Antibody substitutions against a Paracoccus STAS domain

The N-terminal methionine of this target, a STAS domain-containing protein from Paracoccus, nestles between the heavy and light chains of the starting antibody Fv. All structures here are computed, and every effect on binding is an estimate that no experiment has checked.

Target sequence: MHALPLPETFDRKAVSAFARTLLDHRGADAVLDASGVARMGTLAVELLIAARKQWQADGKTLSIRDASDPFLTTIQAVGASVQLLQTGGPA

Starting design: VH: QVQLVQSGAEVKKPGASVKVSCKGSGYSLEFTLVHWVRQAPGQRLEWIGEINSAIIKGKYNQKFKGRVTLTVDISASTAYMELSSLRSEDTAVYYCARPGPPGEKITIIWGQGTLVTVSS VL: DVVMTQSPLSLPVTPGEPASISCRSSQSVVDSYGNNLLNWYLQKPGQSPQLLIYGASNRASGVPDRFSGSGSGTDFTLKISRVEAEDVGVYYCMQDLQKPYTFGQGTKVEIK

Numbering is sequential along each chain. Each round is compared with the working design, the best so far, and substitutions are discarded unless said to be kept.

What follows from light-chain D31N and N35K in CDR-L1, where the aspartate grazes target Ile64 and the asparagine hydrogen-bonds to target Gln86? Predicted affinity falls. The complex cannot be modeled reliably, so the new contacts are unknown and neither substitution can be singled out.

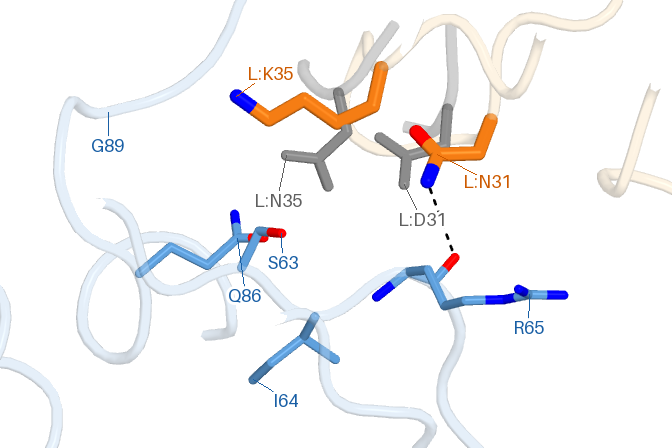
Light-chain D31N and N35K near target Ile64 and Gln86, with old side chains gray, new ones orange and target residues blue. These views use one predicted model apiece and draw its polar contacts as dashes; a bond that most other predictions lack is treated as absent in the text.

Heavy-chain Pro102 in CDR-H3 rests against target Asp24 and His25, so what does P102S do? Predicted affinity rises sharply, and the substitution is kept. The serine still touches His25 and forms a backbone-to-backbone hydrogen bond with Asp24, plausibly because it has the amide hydrogen that proline lacks. Heavy-chain Tyr27 also settles against both residues and heavy-chain Phe31 reaches target Phe18, though light-chain Asn35 loses its bond to target Gln86.

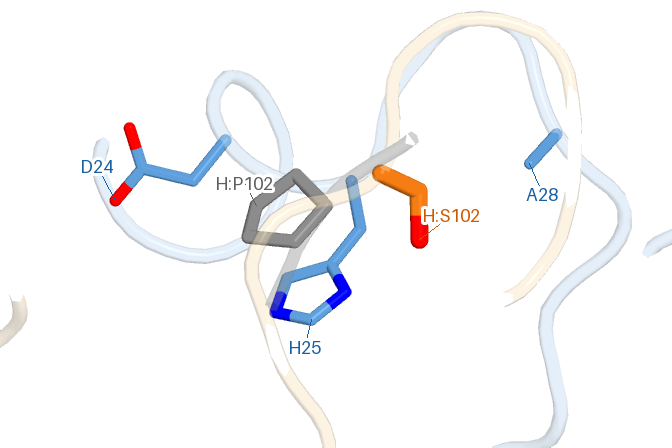
Heavy-chain P102S beside target Asp24, His25 and Ala28.

How do heavy-chain F31V and H35I fare in CDR-H1, where the phenylalanine covers target Pro7, Ala17 and Phe18 and the histidine touches target Met1? The pair is computed to be unfavorable. The binder shifts, with the isoleucine still on Met1, while the valine keeps Ala17 and gains a backbone hydrogen bond to target Thr21. Lost aromatic packing may contribute, but this round cannot separate the substitutions.

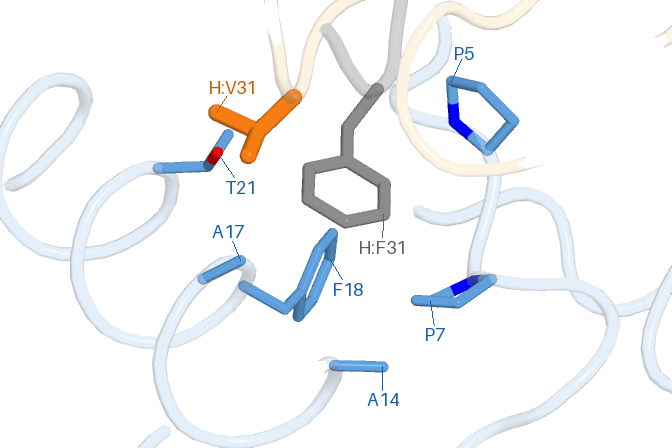
Heavy-chain F31V among target Pro7, Ala17, Phe18 and Thr21.

What comes of heavy-chain Y27S, at a CDR-H1 tyrosine that lies against target Asp24 and His25 and hydrogen-bonds to the latter? The predicted effect is strongly negative. Serine makes no lasting target contact, and heavy-chain Ser102 also slips off His25. The tyrosine probably supplies reach and a broad surface that a short side chain cannot.

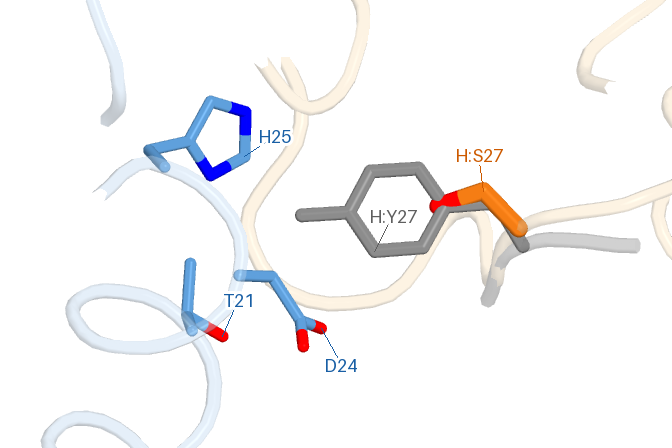
Heavy-chain Y27S near target Thr21, Asp24 and His25.

What if heavy-chain E30L, at a glutamate skimming target Ala17 and Thr21, accompanies heavy-chain S102Y, at the serine contacting target Asp24 and His25? The variant is predicted to bind much worse. No dependable arrangement emerges, so crowding by the tyrosine is only a guess, and the leucine could also contribute.

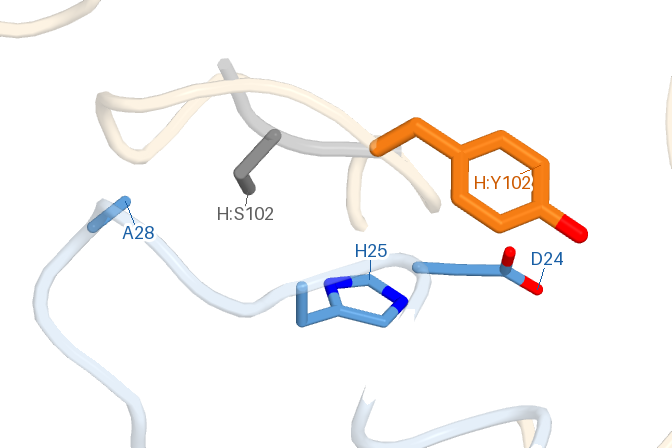
Heavy-chain S102Y, overlaid on the earlier pose, near target Asp24 and His25.

How does heavy-chain F31V behave alone, replacing the ring on target Pro7, Ala17 and Phe18? Predicted affinity falls steeply, and the binder's placement becomes uncertain. With the substitution isolated, a reasonable inference is that valine is too small to span this hydrophobic patch.

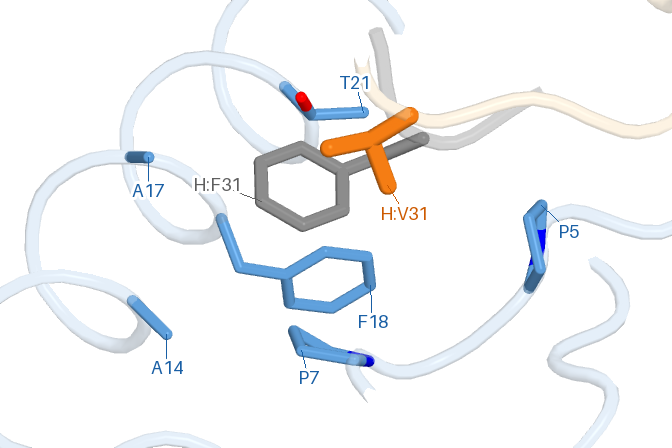
Heavy-chain F31V with target Pro7, Ala17 and Phe18.

Heavy-chain Leu33 in CDR-H1 sits against target Ala3 and Pro5, so what happens with L33F? The predicted effect is positive, and phenylalanine enters the working design. It keeps both contacts and extends to target Asp33, while a close approach between that aspartate and heavy-chain Glu50 disappears. Broader packing and less charge repulsion are both plausible reasons.

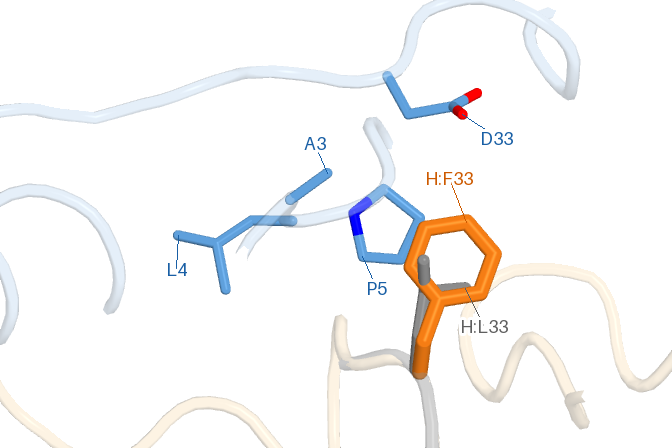
Heavy-chain L33F beside target Ala3, Pro5 and Asp33.

What is the effect of heavy-chain E104G, at a CDR-H3 residue whose backbone hydrogen-bonds to target Lys60? It is expected to hurt. Glycine keeps that bond and adds one to the backbone of target Gly27, but heavy-chain Gly100 and Ser102 lose their bonds to target His25 and Asp24, respectively. Added flexibility may let the loop rearrange at their expense.

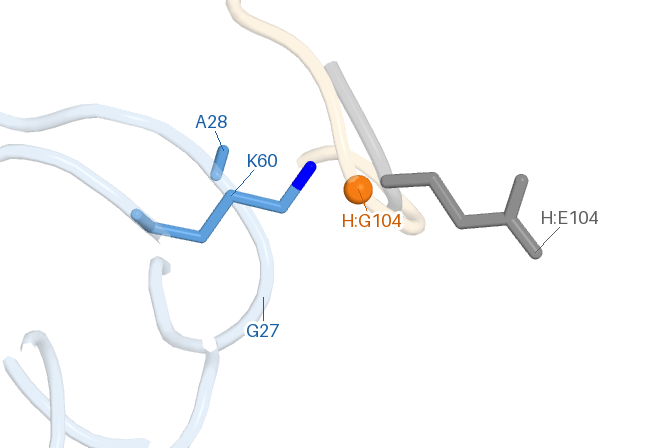
Heavy-chain E104G near target Gly27, Ala28 and Lys60.

What results from heavy-chain S102D, at the serine on target Asp24 and His25, together with light-chain Y101I, at a CDR-L3 tyrosine on target Met1? Predicted affinity is essentially unchanged, and the working design stands. The aspartate preserves the backbone bond, hydrogen-bonds to His25 and reaches target Ala28. The isoleucine hardly meets Met1, and light-chain Lys99 nears the similarly charged target Arg65, so gains and losses may cancel.

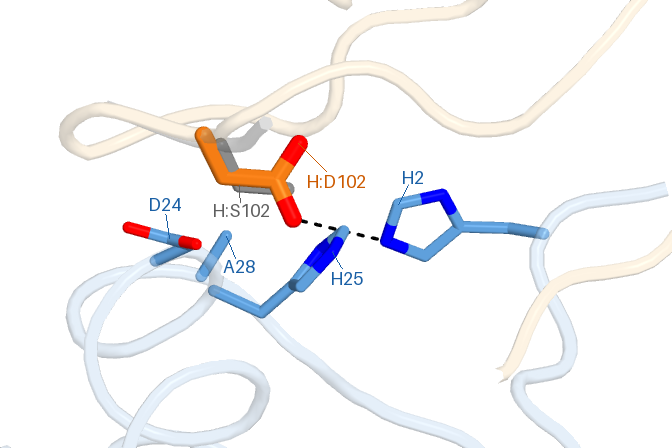
Heavy-chain S102D with target Asp24, His25 and Ala28.

And what of heavy-chain S102T, which adds a methyl group to that same serine on target Asp24 and His25? It is computed to be highly unfavorable. Threonine only brushes Asp24, heavy-chain Pro101 moves onto both target residues, and heavy-chain Tyr27 lets go of His25. Branching near the backbone may disturb a geometry that serine and aspartate allow.

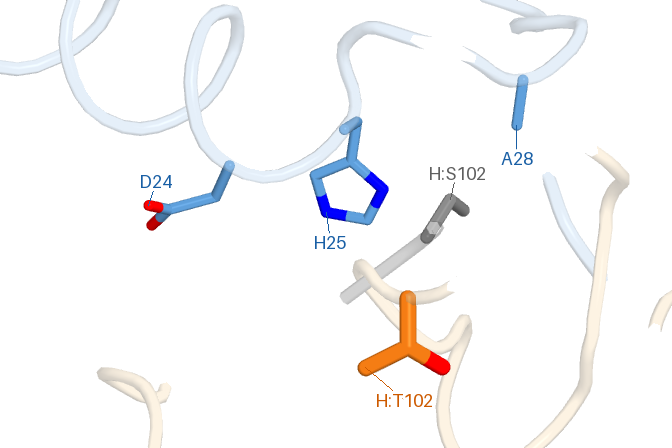
Heavy-chain S102T beside target Asp24 and His25.

Heavy-chain Ile55 in CDR-H2 leans on target Glu8 and Gly36, so how does I55Y turn out? The variant is predicted to bind far worse. Tyrosine contacts target Pro7 instead, while heavy-chain Tyr27 loses target His25 and heavy-chain Phe33 loses target Ala3. The bulky ring seems to nudge the wider interface out of register.

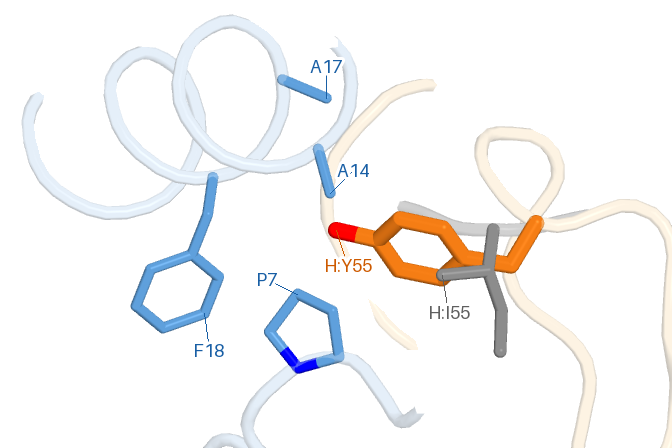
Heavy-chain I55Y near target Pro7, Ala14, Ala17 and Phe18, with the earlier binder overlaid on the new pose.

What does heavy-chain F33Q do where the ring meets target Ala3, Pro5 and Asp33? Predicted affinity falls a long way. Glutamine retains only Pro5, and heavy-chain Ser102 detaches from target Asp24 and His25. The order of phenylalanine, leucine and glutamine suggests that this position rewards a broad nonpolar surface.

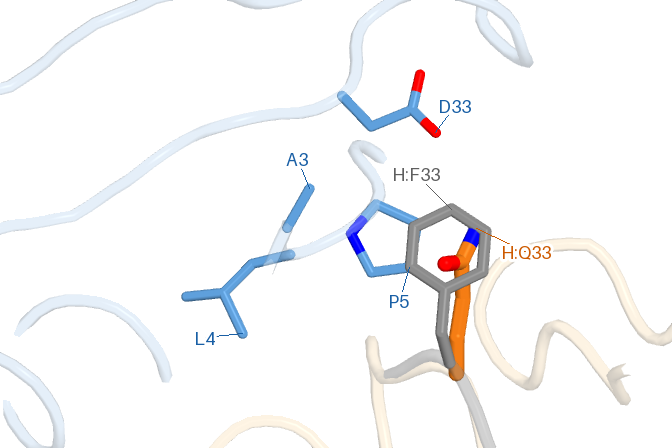
Heavy-chain F33Q beside target Ala3, Pro5 and Asp33.

How does heavy-chain P101H fare, at a CDR-H3 proline in only glancing contact with target Asp24 and His25? It is expected to hurt considerably. Histidine presses on both and hydrogen-bonds to the Asp24 backbone, but heavy-chain Ser102 loses its own contacts there. The proline may serve mainly to shape the loop for its neighbor.

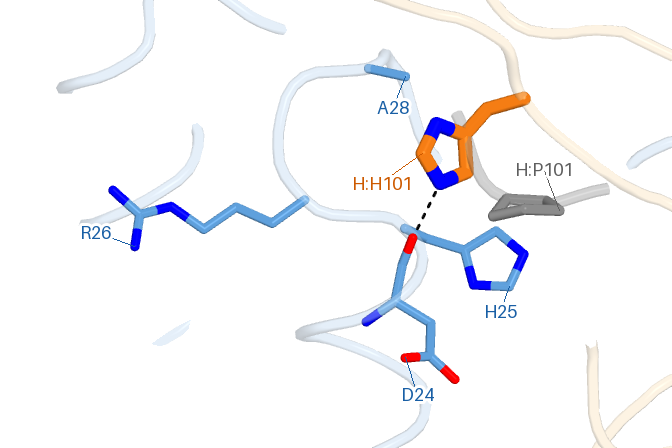
Heavy-chain P101H near target Asp24 and His25, with the earlier binder overlaid on the new pose.

What follows when heavy-chain F31W alters the ring on target Pro7, Ala17 and Phe18, and heavy-chain P101Q replaces the proline skirting target Asp24 and His25? The predicted effect is large and negative. Tryptophan misses Phe18. Glutamine touches target His25 and Ala28 and bonds to the target Arg26 backbone, yet the backbone bonds of heavy-chain Gly100 and Ser102 vanish. Either substitution could be responsible.

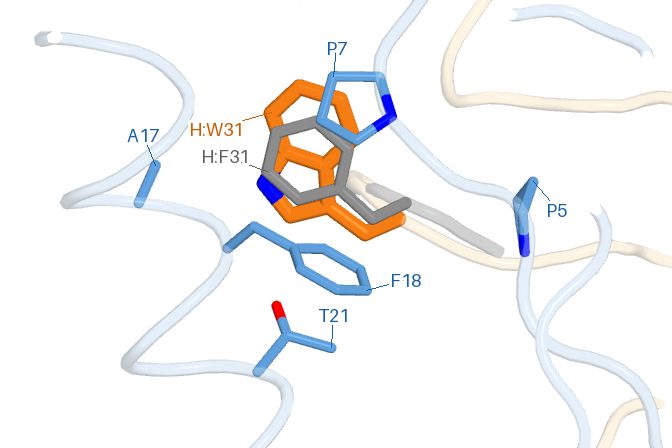
Heavy-chain F31W among target Pro7, Ala17 and Phe18.

What about heavy-chain E104K and I108V, where the glutamate's backbone bonds to target Lys60 and the isoleucine lies on target His2? Together they are computed to be very unfavorable. Valine keeps His2 and adds target Met1, but lysine makes only faint contacts, and heavy-chain Tyr27 and Gly100 lose their bonds to target His25. Charge reversal near Lys60 may unsettle the loop, although it is not tested alone.

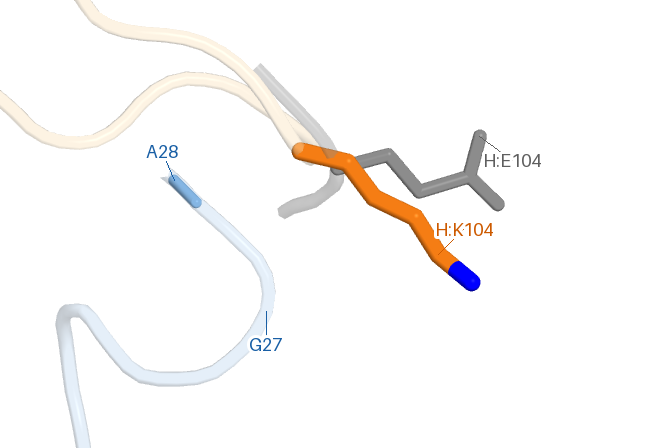
Heavy-chain E104K near target Gly27 and Ala28.

Where does heavy-chain I55V lead, shortening the side chain on target Glu8 and Gly36? The predicted effect is about neutral, so isoleucine stays. Valine holds both contacts, suggesting that a compact branched residue suffices where tyrosine fits poorly.

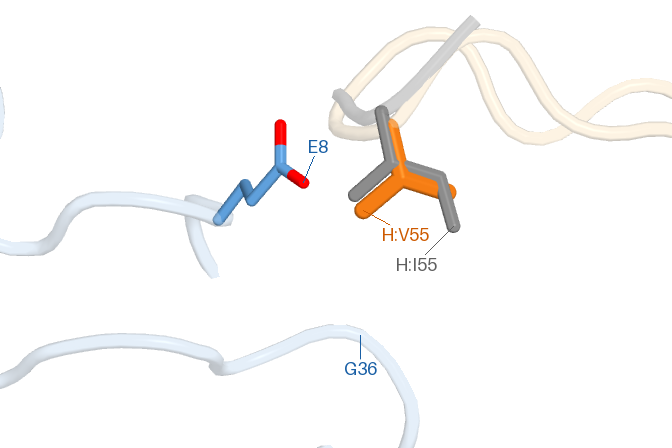
Heavy-chain I55V beside target Glu8 and Gly36.

How does heavy-chain F31W, at the ring on target Pro7, Ala17 and Phe18, combine with heavy-chain P101Y, at the proline grazing target Asp24 and His25? Predicted affinity falls greatly. Tryptophan again lacks the Phe18 contact, and the new tyrosine sits on His25 while heavy-chain Tyr27 loses both Asp24 and His25. The tyrosines may compete, but neither substitution is isolated.

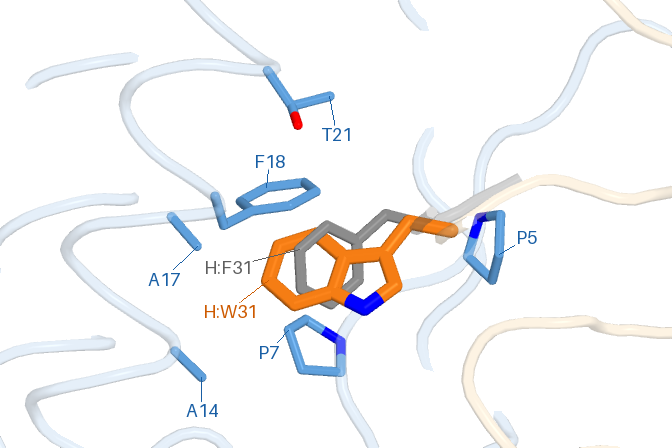
Heavy-chain F31W with target Pro7, Ala14, Ala17 and Phe18.

What happens with heavy-chain G103K, at a glycine lightly touching target Arg26, Gly27 and Ala28, plus light-chain Y33N, at a tyrosine against target Val82 and Gln86? The variant is predicted to bind better, and both substitutions are kept. Lysine hydrogen-bonds to the target Leu23 backbone and lies along target Asp24, while asparagine hydrogen-bonds to Gln86. These polar contacts may outweigh a new approach of light-chain Lys99 to target Arg65, though the credit cannot be divided.

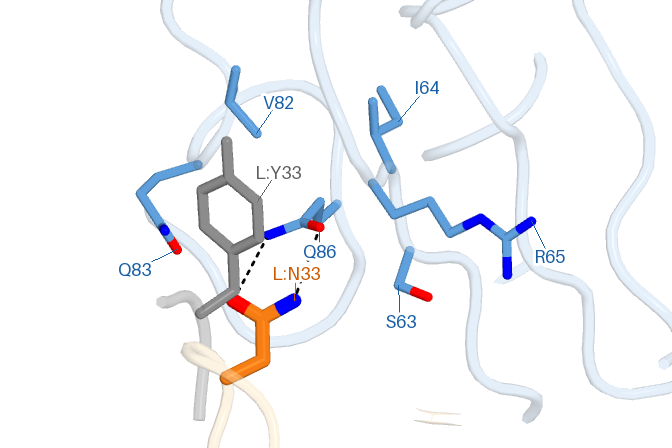
Light-chain Y33N near target Val82, Gln83 and Gln86.

The best design overall carries heavy-chain L33F, P102S and G103K with light-chain Y33N. Its interface is modeled with confidence, and it is predicted to bind far better than the starting design.

Final design: VH: QVQLVQSGAEVKKPGASVKVSCKGSGYSLEFTFVHWVRQAPGQRLEWIGEINSAIIKGKYNQKFKGRVTLTVDISASTAYMELSSLRSEDTAVYYCARPGPSKEKITIIWGQGTLVTVSS VL: DVVMTQSPLSLPVTPGEPASISCRSSQSVVDSNGNNLLNWYLQKPGQSPQLLIYGASNRASGVPDRFSGSGSGTDFTLKISRVEAEDVGVYYCMQDLQKPYTFGQGTKVEIK

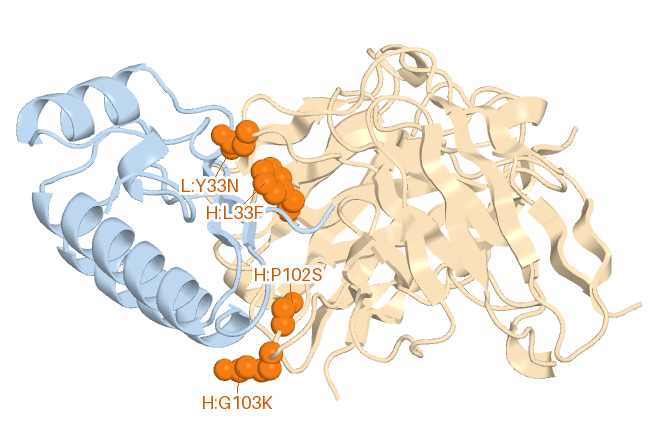
The whole final complex, with the target pale blue, the binder pale orange and side chains that differ from the start as orange spheres.

The predictions favor aromatic side chains in heavy-chain CDR-H1: Tyr27 against target Asp24 and His25, Phe31 over target Pro7, Ala17 and Phe18, and Phe33 across target Ala3, Pro5 and Asp33. Heavy-chain position 55 suits a compact isoleucine or valine. Target Met1 remains enclosed by heavy-chain His35 and Trp110 and light-chain Met94 and Tyr101, though their separate contributions are untested.

In heavy-chain CDR-H3, the predictions favor a residue at 102, such as serine, whose backbone can bond to target Asp24, with Pro101 and Glu104 retained. Heavy-chain Lys103 and light-chain Asn33 are favored as a pair. The predictions discourage shrinking the CDR-H1 aromatics or, in the heavy chain, placing a bulky ring at 55 or threonine at 102. Above all, they disfavor new contacts gained at the expense of the existing hold on target Asp24 and His25.